Mutating the interface of a helical minibinder against a (2Fe-2S)-binding protein

The target is a (2Fe-2S)-binding protein from Caloranaerobacter, or possibly one domain of it: MVDNKICPKCGKEGQYVENITVRNMIIECKMKEIGESDYYICMNEVCDIAYYNKEGKMFTKKDVKVPIWFKIGTKPKYICYCNKVTEEQIEKAIIEDGARNVKEVIEFTGAMKNGQCKIKNPTGKCCYDVVKKTVDRILEKIEQKSSI

The starting binder has 94 residues: NQEDQELEDDMLKVKYQLNDMENTIDLVKDSKRKRRRKRQQKRMLKQLSKLLKKLKKMMKKNKKMKKKHRKMLKKLMKKIMRLMKKVLQQIISQ

Predicted complex (target, then binder):
């Protein structure tokens, strides 16, 4: 991979995304602009670019059907797109319903059931790592509050 | 117990990644040539599912088992992760 990973607007390294993911994420009026190439998703939280490819095509956040959870100011903040499980729902499962780990959060929220992340997640990747990171972060917050 | 928790976390990750791959393998539109690859990928996914079930059974028996059995469980998990990466690479290279 030479330069294709670099976001043309912010200069930061993006993440490879298959064409089929992009086809399921882009609003209908721009579907013909997608072409046949694969893409990258811009991982920079403050950048307006969502997808870009090696031919210079770019799509912004406004061109995407779903909010992208890591982009600043995004609501709702979906952690599992397949079952529309938000960060708030995960937090509630931990704080109010007593979930203590990823397994219990999945059981309480329905996250990750029958996942089709390649066509429903803007990154095309299974959301397990994002769910685990979210759970760990919330649990760490609770531990820090109780230790003072 | 930290090694047991890490193994359980890895097993859970593989379970959901495998399910996600199984659900998405049929979304690729087929030529006849791609059908053979798809069938091969489905066979590999079934093998991975069987290995995961075997790991699950071994973990249940491992509550009072010696460190030697934990080393075997780690080896099996590494094999499962390696095979899953291979299937992922085949899907991406299509």
């Amino acid at each position: 991979m030479v330069d294709n990973k670099i976001c043309p607007k912010c200069g930061k390294e993006g993440q490879y995304v298959e064409n089929i993911t992009v086809r399921n994420m882009i609003i209908e009026c721009k579907m013909k602009e997608i072409g046949e190439s694969d893409y990258y998703i811009c991982m920079n939280e403050v950048c307006d670019i969502a997808y870009y490819n090696k031919e210079g095509k770019m799509f912004t956040k406004k061109d995407v059907k779903v909010p992208i959870w890591f982009k600043i100011g995004t609501k709702p903040k979906y952690i599992c797109y397949c079952n529309k499980v938000t960060e708030e729902q995960i937090e509630k499962a931990i704080i109010e319903d007593g979930a203590r780990n990823v397994k219990e959060v999945i059981e309480f929220t329905g996250a990750m059931k029958n996942g089709q992340c390649k066509i429903k997640n803007p990154t095309g990747k299974c959301c397990y790592d994002v769910v685990k990171k979210t759970v760990d972060r919330i649990l760490e917050k609770i531990e820090q509050k109780s230790s003072i | 117990n930290q090694e047991d928790q890490e193994l359980e976390d890895d097993m859970l990750k593989v379970k959901y990644q495998l399910n996600d791959m199984e659900n998405t393998i049929d979304l690729v539109k087929d030529s006849k040539r791609k059908r053979r690859r798809k069938r091969q990928q489905k066979r590999m996914l079934k093998q991975l599912s069987k290995l995961l079930k075997k790991l699950k059974k071994m973990m249940k028996k491992n509550k009072k088992m010696k460190k030697k059995h934990r080393k075997m469980l780690k080896k099996l998990m590494k094999k499962i992760m390696r095979l899953m990466k291979k299937v992922l690479q085949q899907i991406i290279s299509q």

The site centers on a target stretch running from Met112 to Ile119, together with Cys126, Tyr128, Asp129 and Lys132 and the helical residues Val102, Lys103 and Ile106. It offers exposed backbone, nonpolar surface and charges of both signs. Binder helix 1 lies along it from Asp9 to Leu27, while binder Ile92, in helix 3, touches the target's Tyr16.

All structures and binding changes here come from computer prediction, not laboratory measurement. Each trial mutates the current lead, initially the starting binder, and is compared with it.

Trial 1 makes p.Leu12Ser/p.Leu27Tyr in helix 1. Leu12 rests against target Val102, Lys103 and Tyr128, and Leu27 against target Ile119. The variant scores far below the current lead. It has no reliable placement on the target, so its contacts are unknown. Serine may supply too little nonpolar surface, or tyrosine may be too bulky beside Ile119.

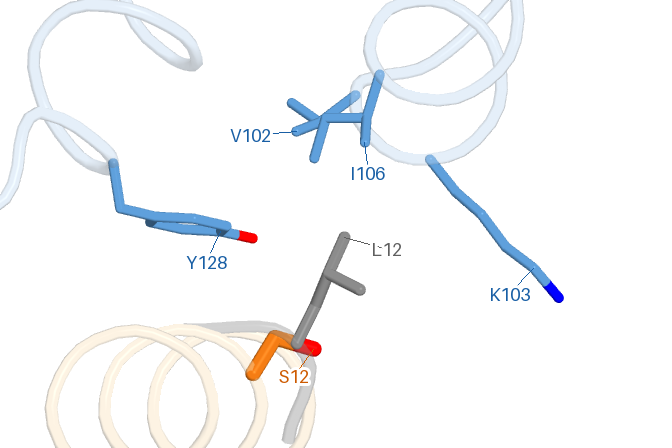
Binder p.Leu12Ser beside target Val102, Lys103, Ile106 and Tyr128, with the old side chain gray, the new one orange and target residues blue. Throughout, dashed lines are the polar contacts of just the one model drawn; only those that persist from model to model count as bonds in the text.

Trial 2 tests p.Asn19His/p.Asn23Tyr. Asn19 only grazes target Asn114 and Gly115, while Asn23 hydrogen-bonds to the Gly115 backbone. Predicted affinity is about the same, and the mutations are not kept. His19 contacts both target residues and bonds to the Gly115 backbone, and Tyr23 lies against target Gln116 and Ile119. Binder Asp20 and Thr24 lose contacts with Gln116, so gains and losses may cancel.

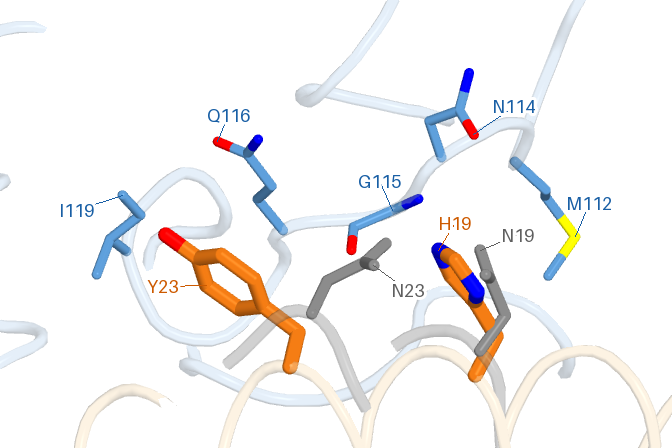
Binder p.Asn19His/p.Asn23Tyr with target Met112, Asn114, Gly115, Gln116 and Ile119.

Trial 3 introduces p.Lys13Met/p.Asp20Val. Lys13 touches target Tyr128 and forms a salt bridge with Asp129. Asp20 hydrogen-bonds to the backbone of target Gln116 and Cys117 and touches Cys126. Computed binding goes down, and the binder's position becomes uncertain. Neither new side chain can form a salt bridge or a strong hydrogen bond, which may explain the loss.

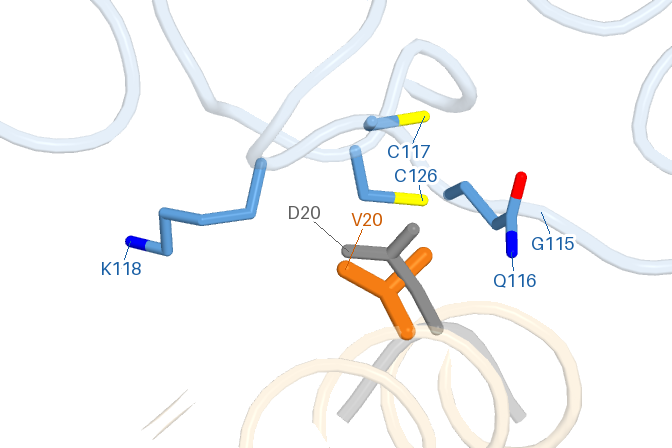
Binder p.Asp20Val with target Gly115 through Lys118 and Cys126.

In trial 4, p.Leu12Phe/p.Tyr16His alters neighboring turns of helix 1. Leu12 contacts target Val102, Lys103 and Tyr128, and binder Tyr16 covers target Ile106 and Met112. Predicted affinity is much lower. No dependable complex emerges. Phenylalanine may crowd the space that leucine fills, and the smaller, more polar histidine may cover the nonpolar patch poorly.

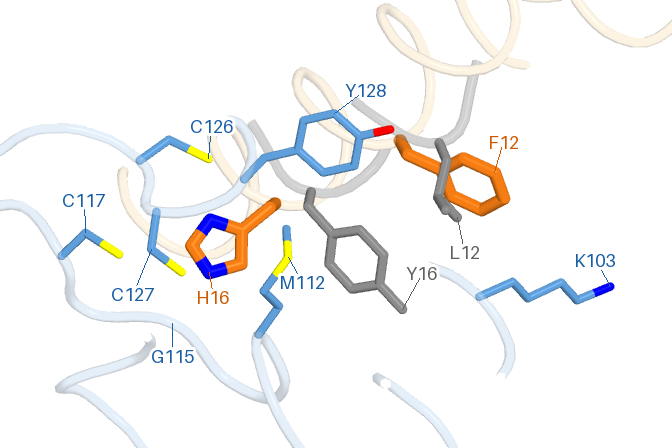
Binder p.Leu12Phe/p.Tyr16His among target residues including Lys103, Met112, Cys126 and Tyr128.

Trial 5 makes p.Thr24Leu/p.Gln47Glu. Thr24 sits against target Gln116 and Lys118, whereas Gln47, in helix 2, has no consistent partner on the target. The variant scores above the current lead and replaces it, carrying both mutations forward. Leu24 touches only Lys118, and Glu47 finds no regular contact. Binder Asp20 loses its backbone hydrogen bonds but now meets target Gly115, while binder Ile92 gains target Glu18 and binder Leu12 leaves Val102. Leucine favors a helix more than threonine does and may suit the hydrocarbon stem of Lys118, although Glu47 could also contribute.

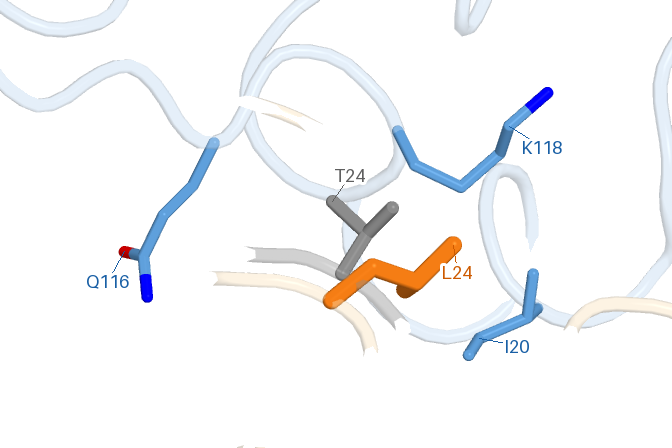
Binder p.Thr24Leu with target Ile20, Gln116 and Lys118.

Trial 6 tests p.Asp20Asn/p.Leu24His. Asp20 now lies against target Gly115 and Cys117, and Leu24 against target Lys118. Predicted affinity is lower. Yet these contacts all persist, Asn20 adds a hydrogen bond to the Cys117 backbone, and binder Leu12 regains target Val102. The contacts do not explain the decline, which might reflect lost charge at position 20 or greater polarity at 24.

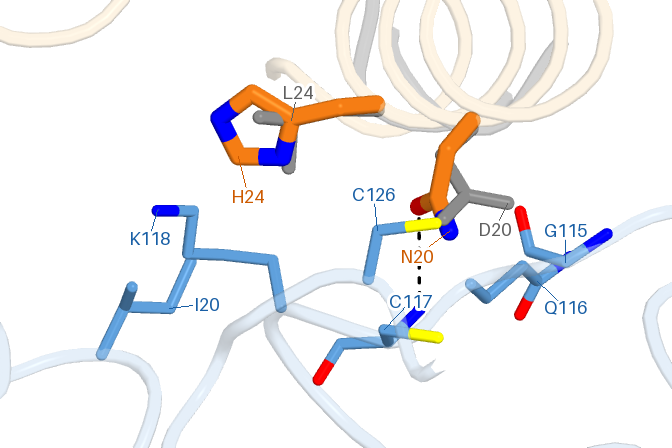
Binder p.Asp20Asn/p.Leu24His with target Ile20, Gly115 through Lys118 and Cys126.

Trial 7 combines p.Lys13Met/p.Leu27Tyr. Lys13 pairs with target Asp129 and leans on Tyr128, while Leu27 meets target Ile119. Computed binding goes down sharply, leaving no trustworthy arrangement of the two chains. A missing salt bridge and an oversized ring are both plausible causes. Each mutation has already appeared in a lower-scoring pair, but neither has been tested alone.

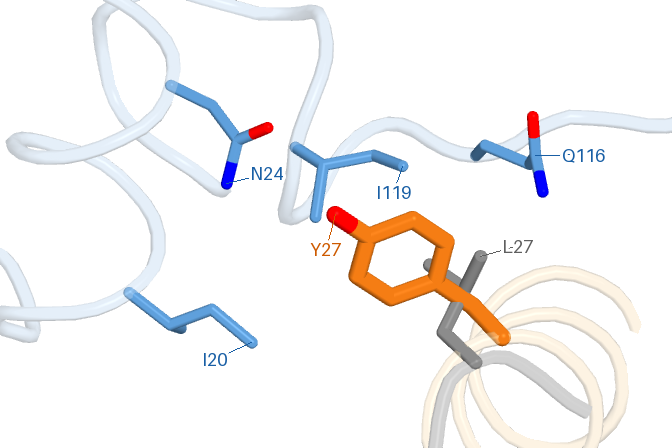
Binder p.Leu27Tyr with target Ile20, Asn24, Gln116 and Ile119.

Trial 8 introduces p.Arg39Lys/p.Leu51Lys in helix 2, where neither original residue touches the target consistently. Predicted affinity is much higher, and the variant becomes the current lead with both lysines. Lys39 just brushes target Glu36 and Asp38, and Lys51 makes no lasting contact. Elsewhere, binder Arg33 gains a salt bridge to target Glu36, and binder Asp9 gains a hydrogen bond to target Tyr128. Binder Arg36 comes near the similarly charged target Arg23, and binder Ile92 leaves Glu18. The benefit seems indirect, perhaps from the binder's basic region settling against acidic target residues, and cannot be assigned to either mutation alone.

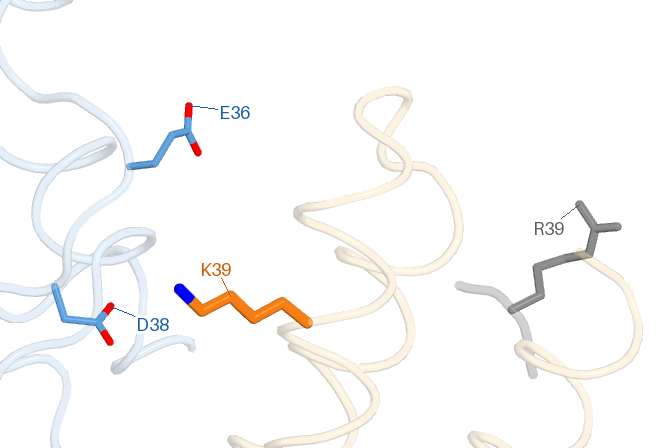
Binder p.Arg39Lys with target Glu36 and Asp38, the old binder superimposed on the new pose.

Trial 9 makes p.Asp9Phe/p.Arg36Gln. Asp9 hydrogen-bonds to target Tyr128 and forms a salt bridge with Lys132. Arg36, in helix 2, pairs with target Glu36 while resting against Arg23. The variant scores far below the current lead. Phe9 touches Tyr128 and Lys132 without the polar bonds, and Gln36 hydrogen-bonds to Glu36. Binder Lys39 gains a salt bridge to target Asp38, but binder Arg33 now lies against the positive Arg23. The lost charge pairs probably outweigh the gain, while the repulsion appears simply to move.

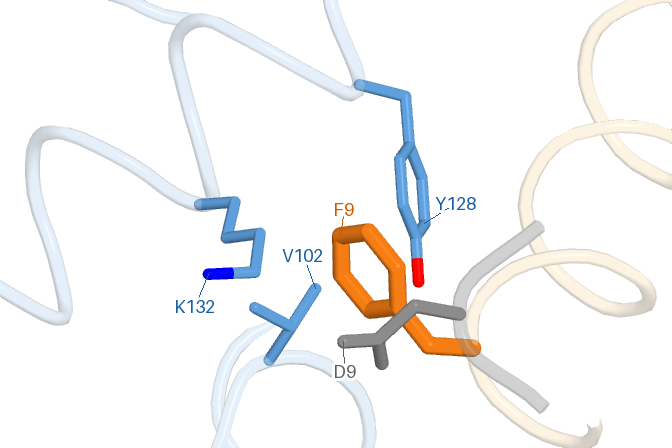
Binder p.Asp9Phe with target Val102, Tyr128 and Lys132.

In trial 10, the mutations are p.Lys13Asn/p.Asp20Pro. Lys13 engages target Tyr128 and Asp129, and Asp20 fits against target Gly115 and Cys117. Computed binding goes down steeply, and the binder cannot be placed with confidence. Asparagine is short and uncharged, so it cannot replace the salt bridge. Proline lacks a backbone amide hydrogen and probably distorts helix 1 in the middle of the interface.

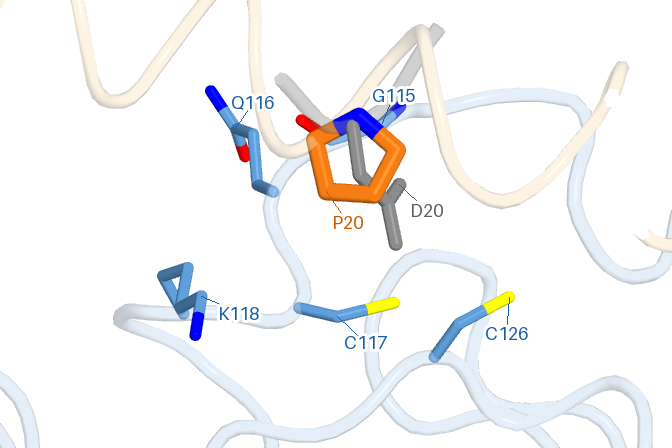
Binder p.Asp20Pro with target Gly115 through Lys118 and Cys126.

Trial 11 tests p.Tyr16Arg/p.Leu27Pro. Binder Tyr16 lies over target Ile106 and Met112, and Leu27 adjoins target Ile119. Predicted affinity is far lower. The modelled complex is too uncertain to show new contacts. Arginine would bring a charge onto a nonpolar patch, and proline could fray the end of helix 1.

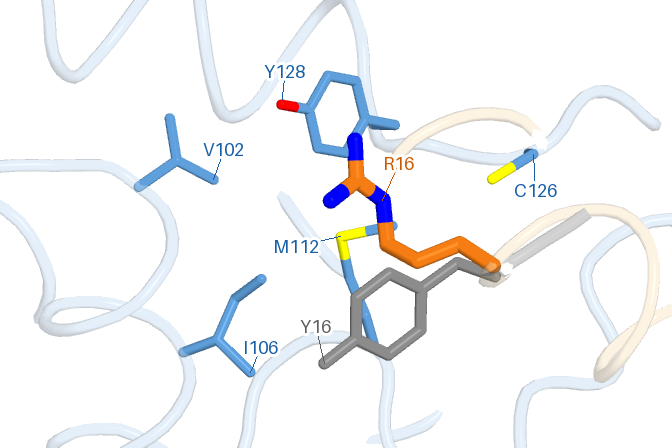
Binder p.Tyr16Arg, superimposed on the earlier design's pose, with target Val102, Ile106, Met112, Cys126 and Tyr128.

Trial 12 introduces p.Tyr16Val/p.Leu24Ile, replacing the ring on target Ile106 and Met112 and the leucine on target Lys118. This variant scores below the current lead. Val16 keeps Met112 but no longer reaches Ile106, while Ile24 touches target Gln116, Lys118 and Ile119. Binder Asp9 also loses a hydrogen bond to target Tyr128. Valine may be too small for the patch, and both replacements branch at the beta carbon, which tends to suit helices less well.

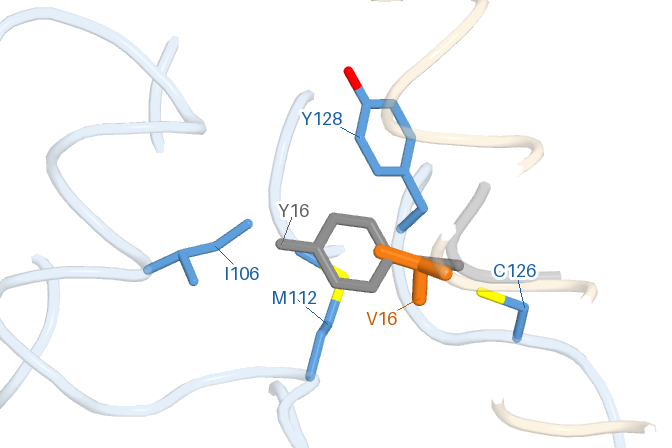
Binder p.Tyr16Val with target Ile106, Met112, Cys126 and Tyr128.

Trial 13 combines p.Asp9Trp/p.Gln40Arg. Asp9 bonds to target Tyr128 and Lys132, while Gln40, in helix 2, hydrogen-bonds to target Glu18 and touches Ile20. Computed binding goes down by a wide margin. Trp9 spreads over target Val102, Met112, Tyr128 and Lys132, but the aspartate's polar bonds vanish, binder Leu12 leaves Tyr128, and binder Lys13 loses its salt bridge to Asp129. Arg40 pairs with Glu18 but approaches the target's positive Lys118. The large ring may win its contacts by displacing more useful ones, and repulsion at Arg40 may add to the cost.

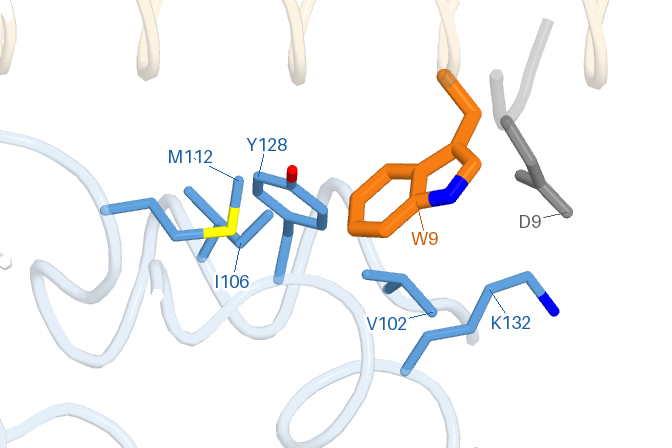
Binder p.Asp9Trp with target Val102, Ile106, Met112, Tyr128 and Lys132.

Trial 14 makes p.Asp20Ser/p.Met59Lys. Asp20 contacts target Gly115 and Cys117, whereas Met59, in helix 2, has no regular contact with the target. Predicted affinity is much lower, and no reliable binding geometry remains. Serine may fill the space beside the target loop poorly, or Lys59 may disturb the binder's own fold.

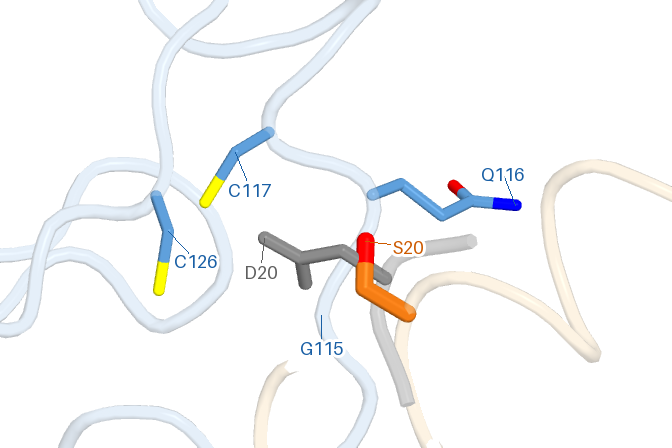
Binder p.Asp20Ser with target Gly115, Gln116, Cys117 and Cys126.

In trial 15, p.Asn23Asp/p.Leu27Ala replaces the asparagine bonded to the target's Gly115 backbone and the leucine against target Ile119. The variant scores far below the current lead. Asp23 touches Gly115 without the hydrogen bond, Ala27 has no stable contact, and binder Asp9 loses a hydrogen bond to target Tyr128. The likely reasons are that a carboxylate cannot donate a hydrogen bond as an amide can, and that alanine is too short to reach Ile119.

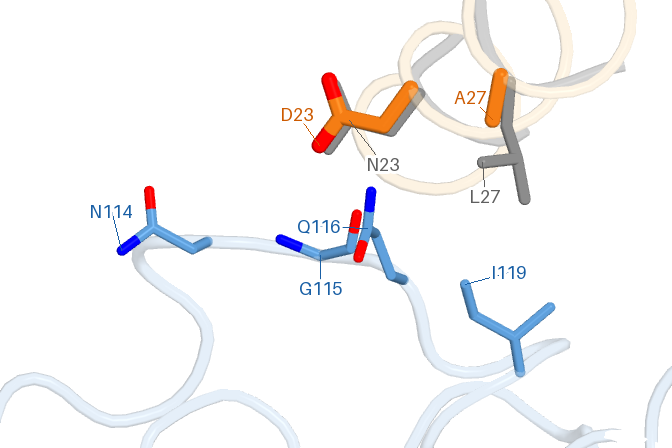
Binder p.Asn23Asp/p.Leu27Ala with target Asn114, Gly115, Gln116 and Ile119.

Trial 16 tests p.Asp9Ser/p.Asp20Pro. Asp9 holds target Tyr128 and Lys132, and Asp20 meets target Gly115 and Cys117. Computed binding goes down greatly, with the binder's placement unresolved. Serine cannot form the salt bridge to Lys132, and proline may again disrupt helix 1.

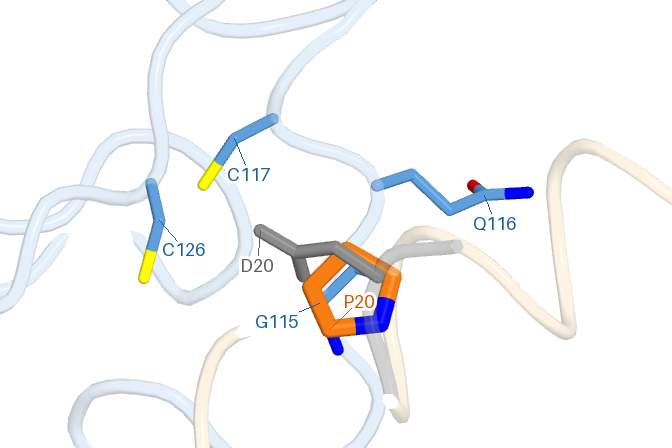
Binder p.Asp20Pro, superimposed on the earlier design's pose, with target Gly115, Gln116, Cys117 and Cys126.

The best design overall comes from trial 8 and carries p.Thr24Leu/p.Arg39Lys/p.Gln47Glu/p.Leu51Lys. Its predicted affinity is far higher than that of the starting binder, and its interface is modelled with confidence.

Its sequence is: NQEDQELEDDMLKVKYQLNDMENLIDLVKDSKRKRRRKKQQKRMLKELSKKLKKLKKMMKKNKKMKKKHRKMLKKLMKKIMRLMKKVLQQIISQ

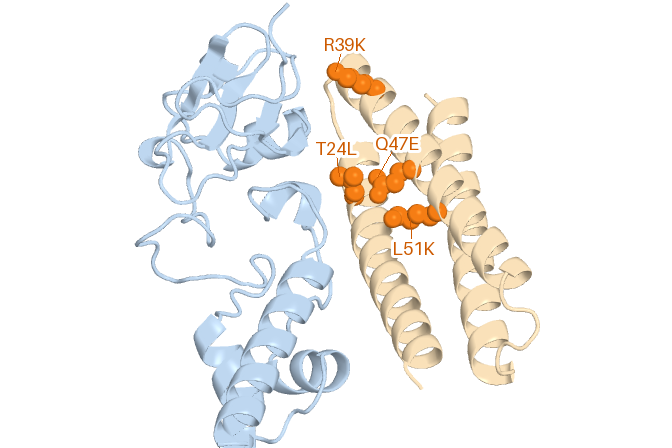
The final complex, with the target pale blue, the binder pale orange and side chains that differ from the start as orange spheres.

The predictions favor an unbroken helix 1 that mixes polar and nonpolar contacts. Binder Asp9 and Lys13 supply opposite charges for target Lys132 and Asp129, and binder Asn23 offers an amide to the Gly115 backbone. Binder Gln17 meets target Cys126, and aspartate remains the preferred residue at position 20, beside target Gly115 and Cys117. Nonpolar coverage comes from a large aromatic ring at binder position 16, over target Ile106 and Met112, and from leucines at 12, 24 and 27, against target Tyr128, Lys118 and Ile119 respectively.

They also favor a basic and polar second surface, where binder Arg33 and Arg36 pair with target Glu36, Gln40 bonds to target Glu18, and Arg43 bridges target Glu18 and Asp38. Because every mutation comes in a pair, preferences at single positions remain inferences. Within that limit, the predictions favor avoiding proline in helix 1, bulky rings at position 9, loss of charge at 9, 13 or 20, and small or polar replacements at 12, 16 and 27.